The site on this enterobacterial 3'-5' exoribonuclease posed a problem of mixed chemistry. Acidic side chains lay among small polar groups and nonpolar patches, spread over helices and loops. A partner had to cover the nonpolar surface without stranding the charged groups beside it, which give up water only at a cost. The candidate was a 65-residue minibinder that presented two helices to the site. Every structure and outcome described here is a prediction; none comes from measurement.

Target sequence: MKHLMIDLETMDNKPTSAIASIGAVFFDPETGEMGEQFYQRVSLGSCVGHGLTMGSETVSWWMRQDAEARSELLNDDCLDLPLALANLESFITEHSDPSKVQVWGNGAAFDNVILRNASDKCGFADPLWYYWNDRDVRTVVELSKTLGLNVRNIIKFDGVKHHALYDAIHQAKVVSYVWMYLVKIASVK

Starting binder: GLTIREVRRHIRKATQIVKRRKRRRAYHIRRGTNPEKIAKYSLSIPLLEEEIAKLKAMLAELEAQ

Here is the predicted structure of the unmutated complex.
């Protein structure tokens, strides 16, 4: 597949944000098919040790979440940042071409930028994917409103709240719906 | 926590990644090309080797239980 949806759970709202978890799913927006999936929790201590940041507003927001959501931040089963990113690199190369894969974030100026910064801080010589293939869920959703669609009402969330993989799957379904809708209305004319 | 099987899998995958990065660095050193990539490989290889060492220590503790 040539499309990858990424979602991050993070501790800040900056390009330098520490990463708590990475969720990703390959998908085909022309058919709505979901492909290979990735989920990895990341050590926040490792993130800070590599110069990533924790923001007070984001920390306060997490403190207001229920215990299940907060447990994602304090898991002994996480991996350190360099290894988590190396595993994501392997996932991308095993299932696609890093030079051609289109990588979606919600938005790309958030998820995609944060991952690029984290990869640079860990000394990755090659990009996980090429930046000109960044794609933005927020832009597609805003376009859908102009088309008269309420995608939140059409595509119901299915899964566990505050889980980066279930959020990535939901966003891939949303993008696929709008994509197929646009193709459909274009072909009728 | 991570299981013995999961830790062993992480060690295998990380070891293969390090070997591949070492070969890529050695290629550029031999040809005198891409000094920025050589510097980045020289940063990331020790970081991943440290992660492998931590995983091996974790494995030894789990196996001793």
């Amino acid at each position: 597949m040539k499309h990858l949806m990424i979602d991050l759970e993070t501790m800040d709202n900056k390009p330098t944000s520490a990463i708590a978890s990475i969720g990703a799913v390959f998908f085909d927006p022309e058919t709505g098919e979901m492909g290979e999936q990735f989920y990895q929790r990341v050590s926040l201590g490792s993130c800070v040790g590599h110069g990533l940041t924790m923001g007070s507003e984001t920390v306060s927001w997490w403190m207001r979440q229920d215990a299940e959501a907060r447990s994602e931040l304090l898991n002994d089963d996480c991996l350190d940042l360099p290894l988590a990113l190396a595993n994501l690199e392997s996932f991308i190369t095993e299932h696609s071409d890093p030079s051609k894969v289109q990588v979606w974030g919600n938005g790309a100026a958030f998820d995609n930028v944060i991952l690029r910064n984290a990869s640079d801080k860990c000394g990755f010589a090659d990009p996980l994917w090429y930046y000109w293939n960044d794609r933005d869920v927020r832009t597609v959703v805003e376009l859908s409103k102009t088309l008269g669609l309420n995608v939140r009402n059409i595509i119901k969330f299915d899964g566990v709240k505050h889980h980066a993989l279930y959020d990535a799957i939901h966003q891939a379904k949303v993008v696929s719906y709008v994509w197929m809708y646009l193709v459909k209305i274009a072909s009728v004319k | 926590g991570l299981t013995i099987r999961e830790v062993r899998r992480h060690i295998r995958k990380a070891t293969q990644i390090v070997k591949r990065r070492k070969r890529r660095r050695a290629y550029h050193i031999r040809r005198g090309t891409n000094p920025e990539k050589i510097a980045k490989y020289s940063l990331s290889i020790p970081l991943l080797e440290e992660e492998i060492a931590k995983l091996k220590a974790m494995l030894a503790e789990l196996e001793a239980q």

Each step mutated the incumbent, the best design up to that point, and was compared with it.

## Step 1: G1A

G1A, at the binder's N-terminus, left the ranking essentially unchanged. Glycine had only grazed target D77. Alanine formed a backbone-to-backbone hydrogen bond with target D76, while the backbone of binder L2 lost its bond to D77. One polar link apparently replaced another of similar worth, and the starting design remained the incumbent.

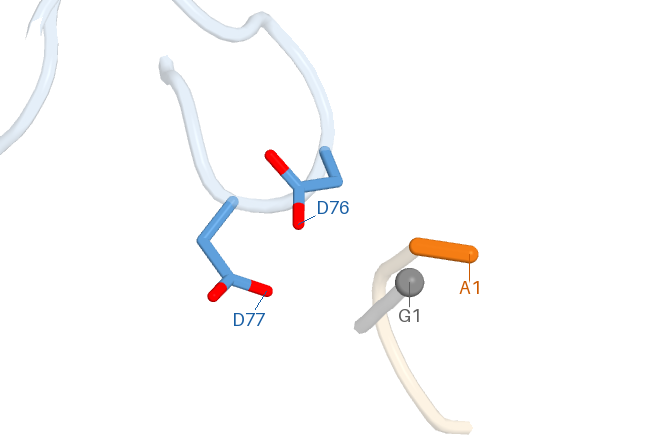
G1A near target D76 and D77, with the old side chain in gray, the new one in orange and target residues in blue. Each close-up shows one of several predicted models, with close polar atoms joined by dashes; a bond that most other predictions lack is treated as absent in the text.

## Step 2: L2I

The neighboring mutation L2I ranked lower. Leucine had rested against target D77 and hydrogen-bonded to it through its backbone, whereas isoleucine merely brushed D76 and D77. The two are isomers, but isoleucine branches closer to the main chain, which may have kept this loop from settling against the target. Leucine stayed.

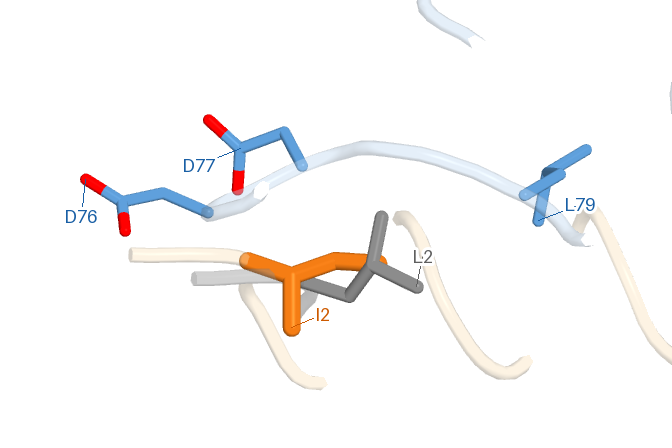
L2I with target D76, D77 and L79.

## Step 3: I17T

With I17T in the first helix, the binder became more likely to bind, by the model. Isoleucine had packed against target A86; the smaller threonine made only glancing contact with A86, E89 and S90. Elsewhere, binder R20 gained a salt bridge to E89 and L55 met target L83, although binder R21 left F124 and L48 left P82.

The benefit therefore seemed indirect. Less bulk beside a partly polar patch may have let the helices seat differently. T17 was carried forward.

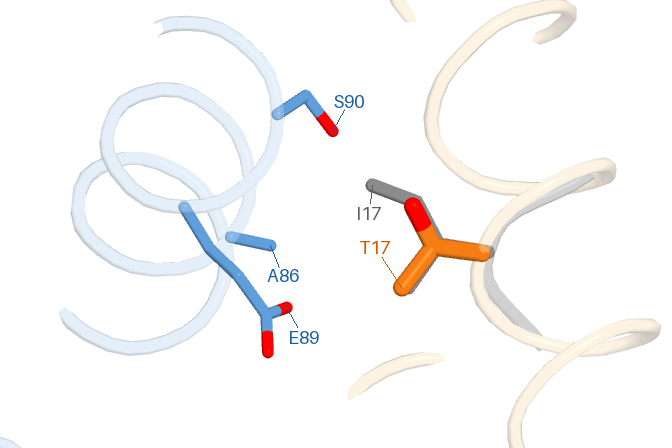
I17T with target A86, E89 and S90.

## Step 4: H10L+K13I

H10L+K13I, also in the first helix, ranked higher. Histidine had lain against target L79, and leucine kept that contact while reaching N87. Lysine had scarcely met N87, whereas isoleucine packed on target S90. Binder R9 gained a hydrogen bond to N87, R21 returned to F124, and L43 met G123. In exchange, binder L2 lost its bond to D77, and L48 withdrew from L83 and A86.

Compact nonpolar side chains shed water more cheaply than histidine or lysine, and plausibly fitted this face better. Their separate contributions were unknown, and both entered the incumbent.

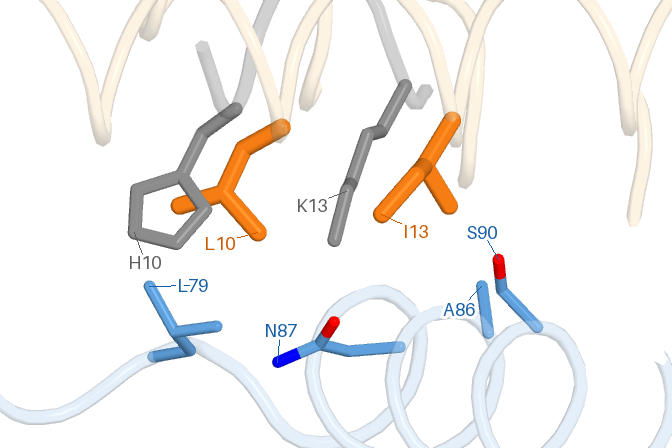
H10L+K13I with target L79, A86, N87 and S90.

## Step 5: Q16R

Q16R made no appreciable difference to the ranking. Neither side chain at this first-helix position held a steady contact with the target. Extra positive charge might be expected to suit an acidic site, but here it found no partner, and glutamine was retained.

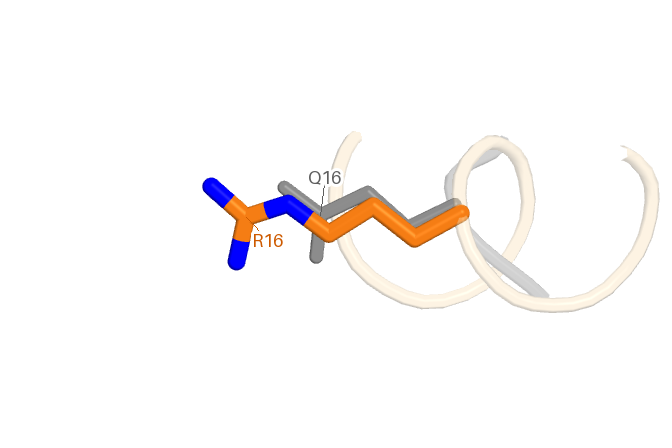
Q16R, with no target residue near enough to be drawn.

## Step 6: E50A

By the model, E50A was about as likely to bind as the incumbent. This second-helix position had no lasting contact with the target as either glutamate or alanine. Removing a negative charge away from the interface brought no evident benefit, and the mutation was not kept.

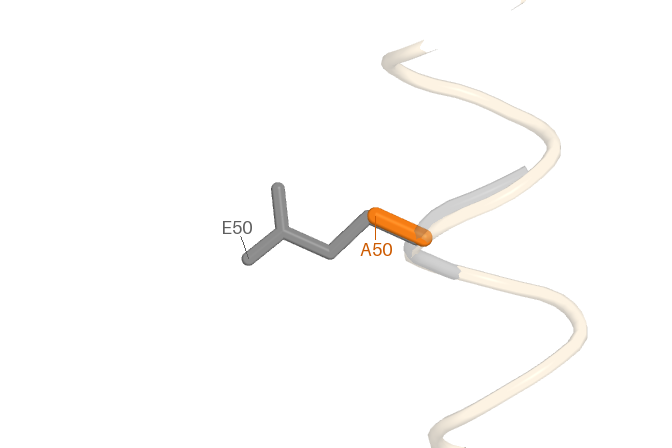
E50A, with no target residue within drawing range.

## Step 7: M58Q

M58Q, farther along the second helix, ranked level with the incumbent. Neither methionine nor glutamine engaged the target steadily, which probably explained why a nonpolar side chain could be exchanged for a polar one to so little effect. The incumbent stood.

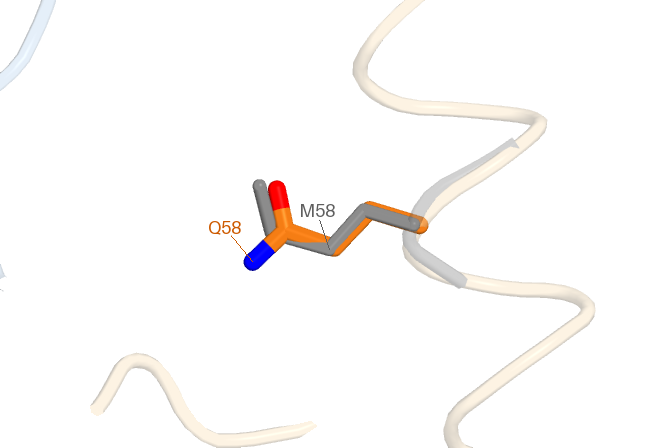
M58Q, with no target residue close enough to show.

## Step 8: R9A

R9A made the binder less likely to bind, by the model. Arginine had reached from the first helix to hydrogen-bond with target N87, and alanine kept no stable contact. A long side chain tipped with hydrogen-bond donors suits an asparagine amide, whereas a methyl group has neither the reach nor the chemistry. This single mutation supported a real role for R9 in the predicted interface, and arginine stayed.

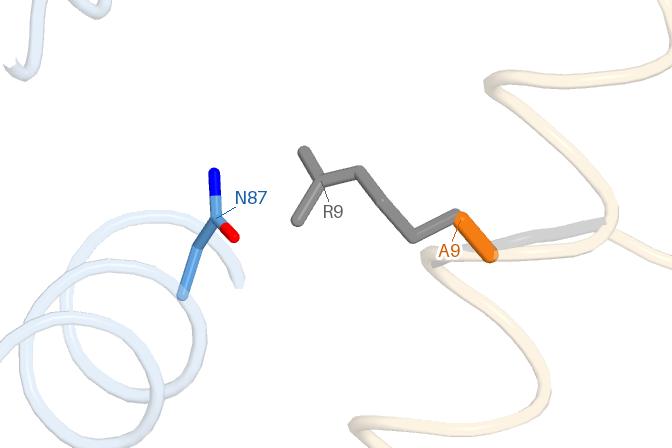
R9A with target N87.

## Step 9: L10Y+Y41I

L10Y+Y41I, with one mutation in each helix, ranked far lower. Tyrosine at position 10 still touched target L79 and N87, but binder R9 lost its bond to N87 and I13 left S90. At position 41, isoleucine kept the contact with target A125 while giving up tyrosine's packing and hydrogen bond with D126. Binder K40 also left G123, though L2 gained contact with D77.

The new ring may have crowded the region around N87, and isoleucine had no hydroxyl to offer the aspartate. Either could have contributed, and both mutations were discarded.

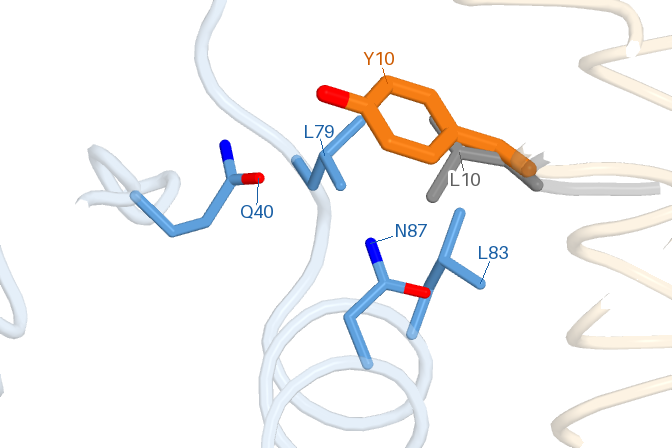
L10Y with target Q40, L79, L83 and N87.

## Step 10: K40G+L43W

The ranking held roughly steady with K40G+L43W in the second helix. Lysine had formed a salt bridge with target D120 and packed on G123 and A125; glycine lost the bridge and barely reached the other residues. Tryptophan kept leucine's contact with G123, added C122 and hydrogen-bonded to the backbone of target K121. Binder L2 also settled against D77.

The indole, offering both a broad surface and an NH donor, may have compensated for the missing lysine. Alternatively, neither change mattered much. The pair was not adopted.

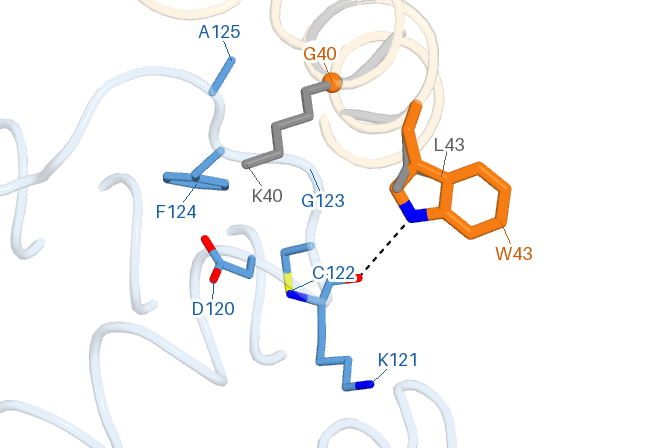
K40G+L43W with target D120, K121, C122, G123, F124 and A125.

## Step 11: R9S+L43G

R9S+L43G was much less likely to bind, by the model. Serine did not sustain arginine's bond to target N87, and glycine lost leucine's packing on G123. Binder L10, I13 and K40 also lost their respective contacts with N87, S90 and G123, although L2 regained its backbone bond to D77.

The loss at position 9 echoed R9A. The larger drop suggested an added cost from glycine, which removes packing surface and tends to destabilize helices, but L43G was never tested alone. The incumbent was unchanged.

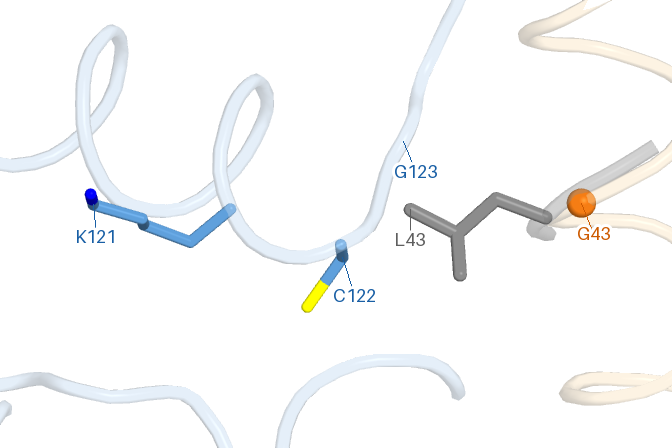
L43G with target K121, C122 and G123.

## Step 12: R21H

R21H, in the first helix, ranked higher. Arginine had formed a salt bridge with target E89 and packed on F124; histidine kept only the F124 contact. Additional packing appeared between binder I13 and target A86, R24 and D126, and L43 and C122.

Binder R20 already paired with E89, so a second arginine may have been redundant. A compact ring against the phenylalanine perhaps let the surrounding residues fit more closely. H21 joined the incumbent.

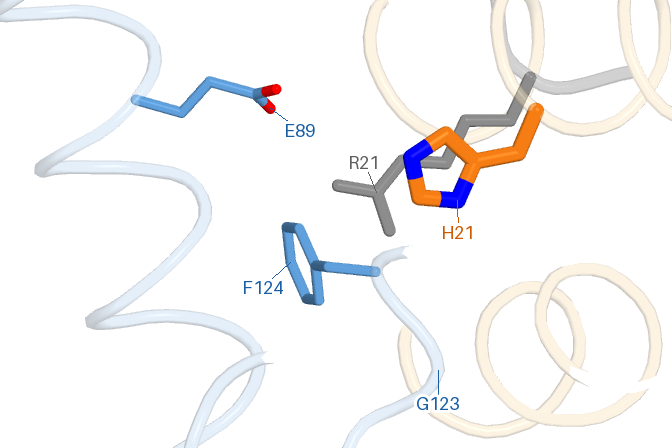
R21H with target E89, G123 and F124.

## Step 13: A14M+R20S

A14M+R20S, both in the first helix, fell far below the incumbent in the ranking. The variant could not be placed reliably on the target, so its contacts were unknown. Previously, A14 had just grazed target L83 and R20 had formed a salt bridge with E89. Methionine may have been too large for that space, while serine removed the charge still paired with E89 after R21H. These explanations could not be separated, and neither mutation was kept.

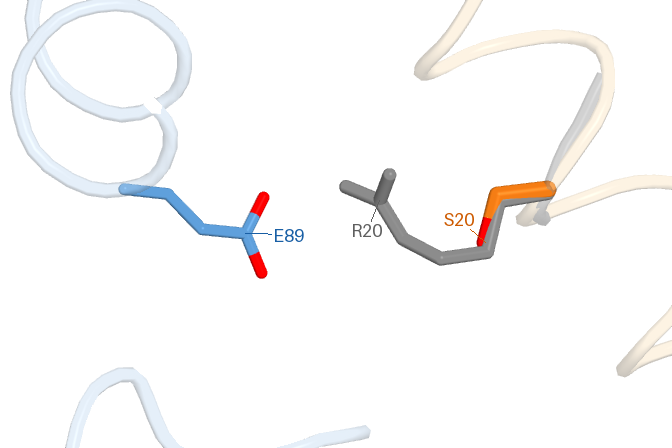
R20S with target E89, the variant laid onto the earlier design's pose.

## Step 14: G1R+L10W

By the model, G1R+L10W was less likely to bind. The terminal glycine had made a backbone hydrogen bond to target D77, which arginine only skimmed despite its complementary charge. Tryptophan kept leucine's contact with L79 but lost N87. Binder R9 lost its bond to N87 and E51 left L83, while I13 gained N87 and T17 gained A86.

Both variants with a large aromatic at position 10 had thus lost the R9 bond. That suggested crowding, although each carried a second mutation. G1 and L10 remained.

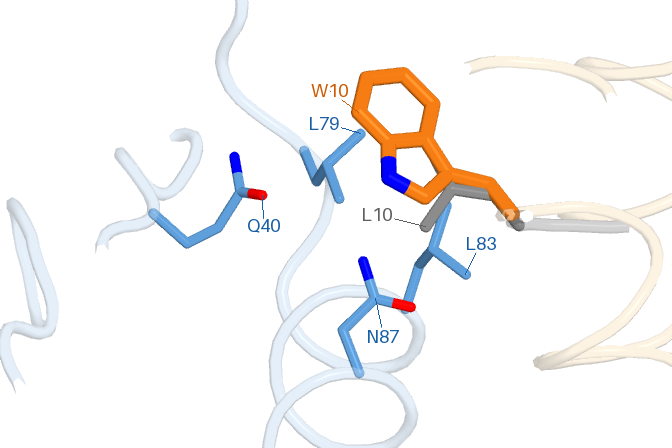
L10W with target Q40, L79, L83 and N87.

## Step 15: R9D+R24Q

R9D+R24Q ranked much lower, and no trustworthy bound arrangement emerged. In the incumbent, these first-helix arginines had held opposite ends of the site: R9 hydrogen-bonded to target N87, and R24 packed and formed a salt bridge with D126. Aspartate brought a short, negative side chain toward an already acidic surface, and glutamine could not supply an ion pair. Weakening both ends plausibly explained the result, though the share due to R24Q was unknown. Both arginines stayed.

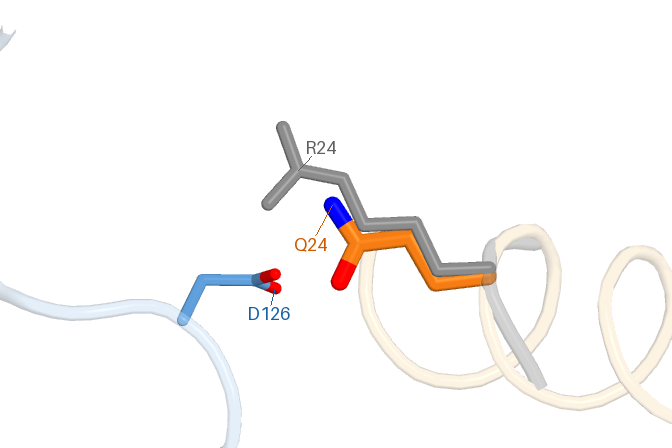
R24Q with target D126, the variant superimposed on the earlier design's pose.

## The resulting design and the demands of the site

The best design overall came from step 12 and carried H10L+K13I+I17T+R21H. It ranked far higher than the starting binder, and its interface was predicted with confidence.

Final binder: GLTIREVRRLIRIATQTVKRHKRRRAYHIRRGTNPEKIAKYSLSIPLLEEEIAKLKAMLAELEAQ

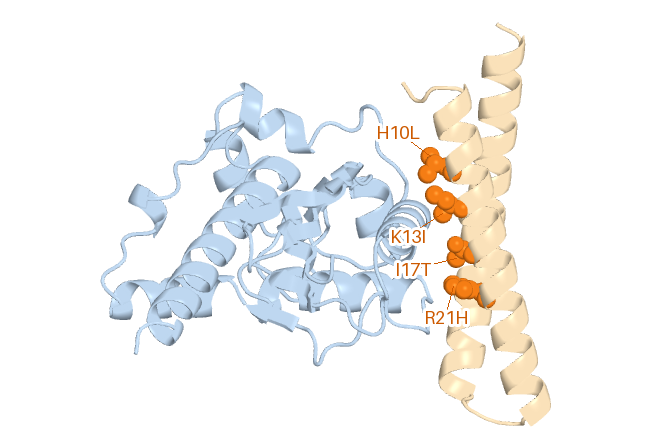
The whole final complex, with the target in pale blue, the binder in pale orange and side chains that differ from the start as orange spheres.

The predictions favored compact side chains along the binder's first helix: nonpolar L10 against target L79 and N87, I13 against A86 and S90, a small threonine at 17, and a histidine ring at 21 against F124. On the second helix, L43, L47, L48 and L55 together covered target H50, P82, L83, C122 and G123. Of these, only position 43 was varied, and it accommodated tryptophan in combination with K40G.

Around this packing, the predictions favored long polar side chains with specific partners. Binder R9 at target N87 had the most direct support. R20 at E89, and R24 and Y41 at D126, also appeared worth keeping, though they were changed only in paired mutations. K37 at D126 and K54 at D80 went untested, while the K40 bridge to D120 could be given up when W43 was present.

The predictions argued against shortening R9 or placing isoleucine at position 2 and, less certainly, against large aromatics at 10, bulk at 14 and glycine at 43. Mutations at 16, 50 and 58, away from the target, offered nothing. Charge seemed useful where it reached a partner, and even there a salt bridge could be traded for a closer fit.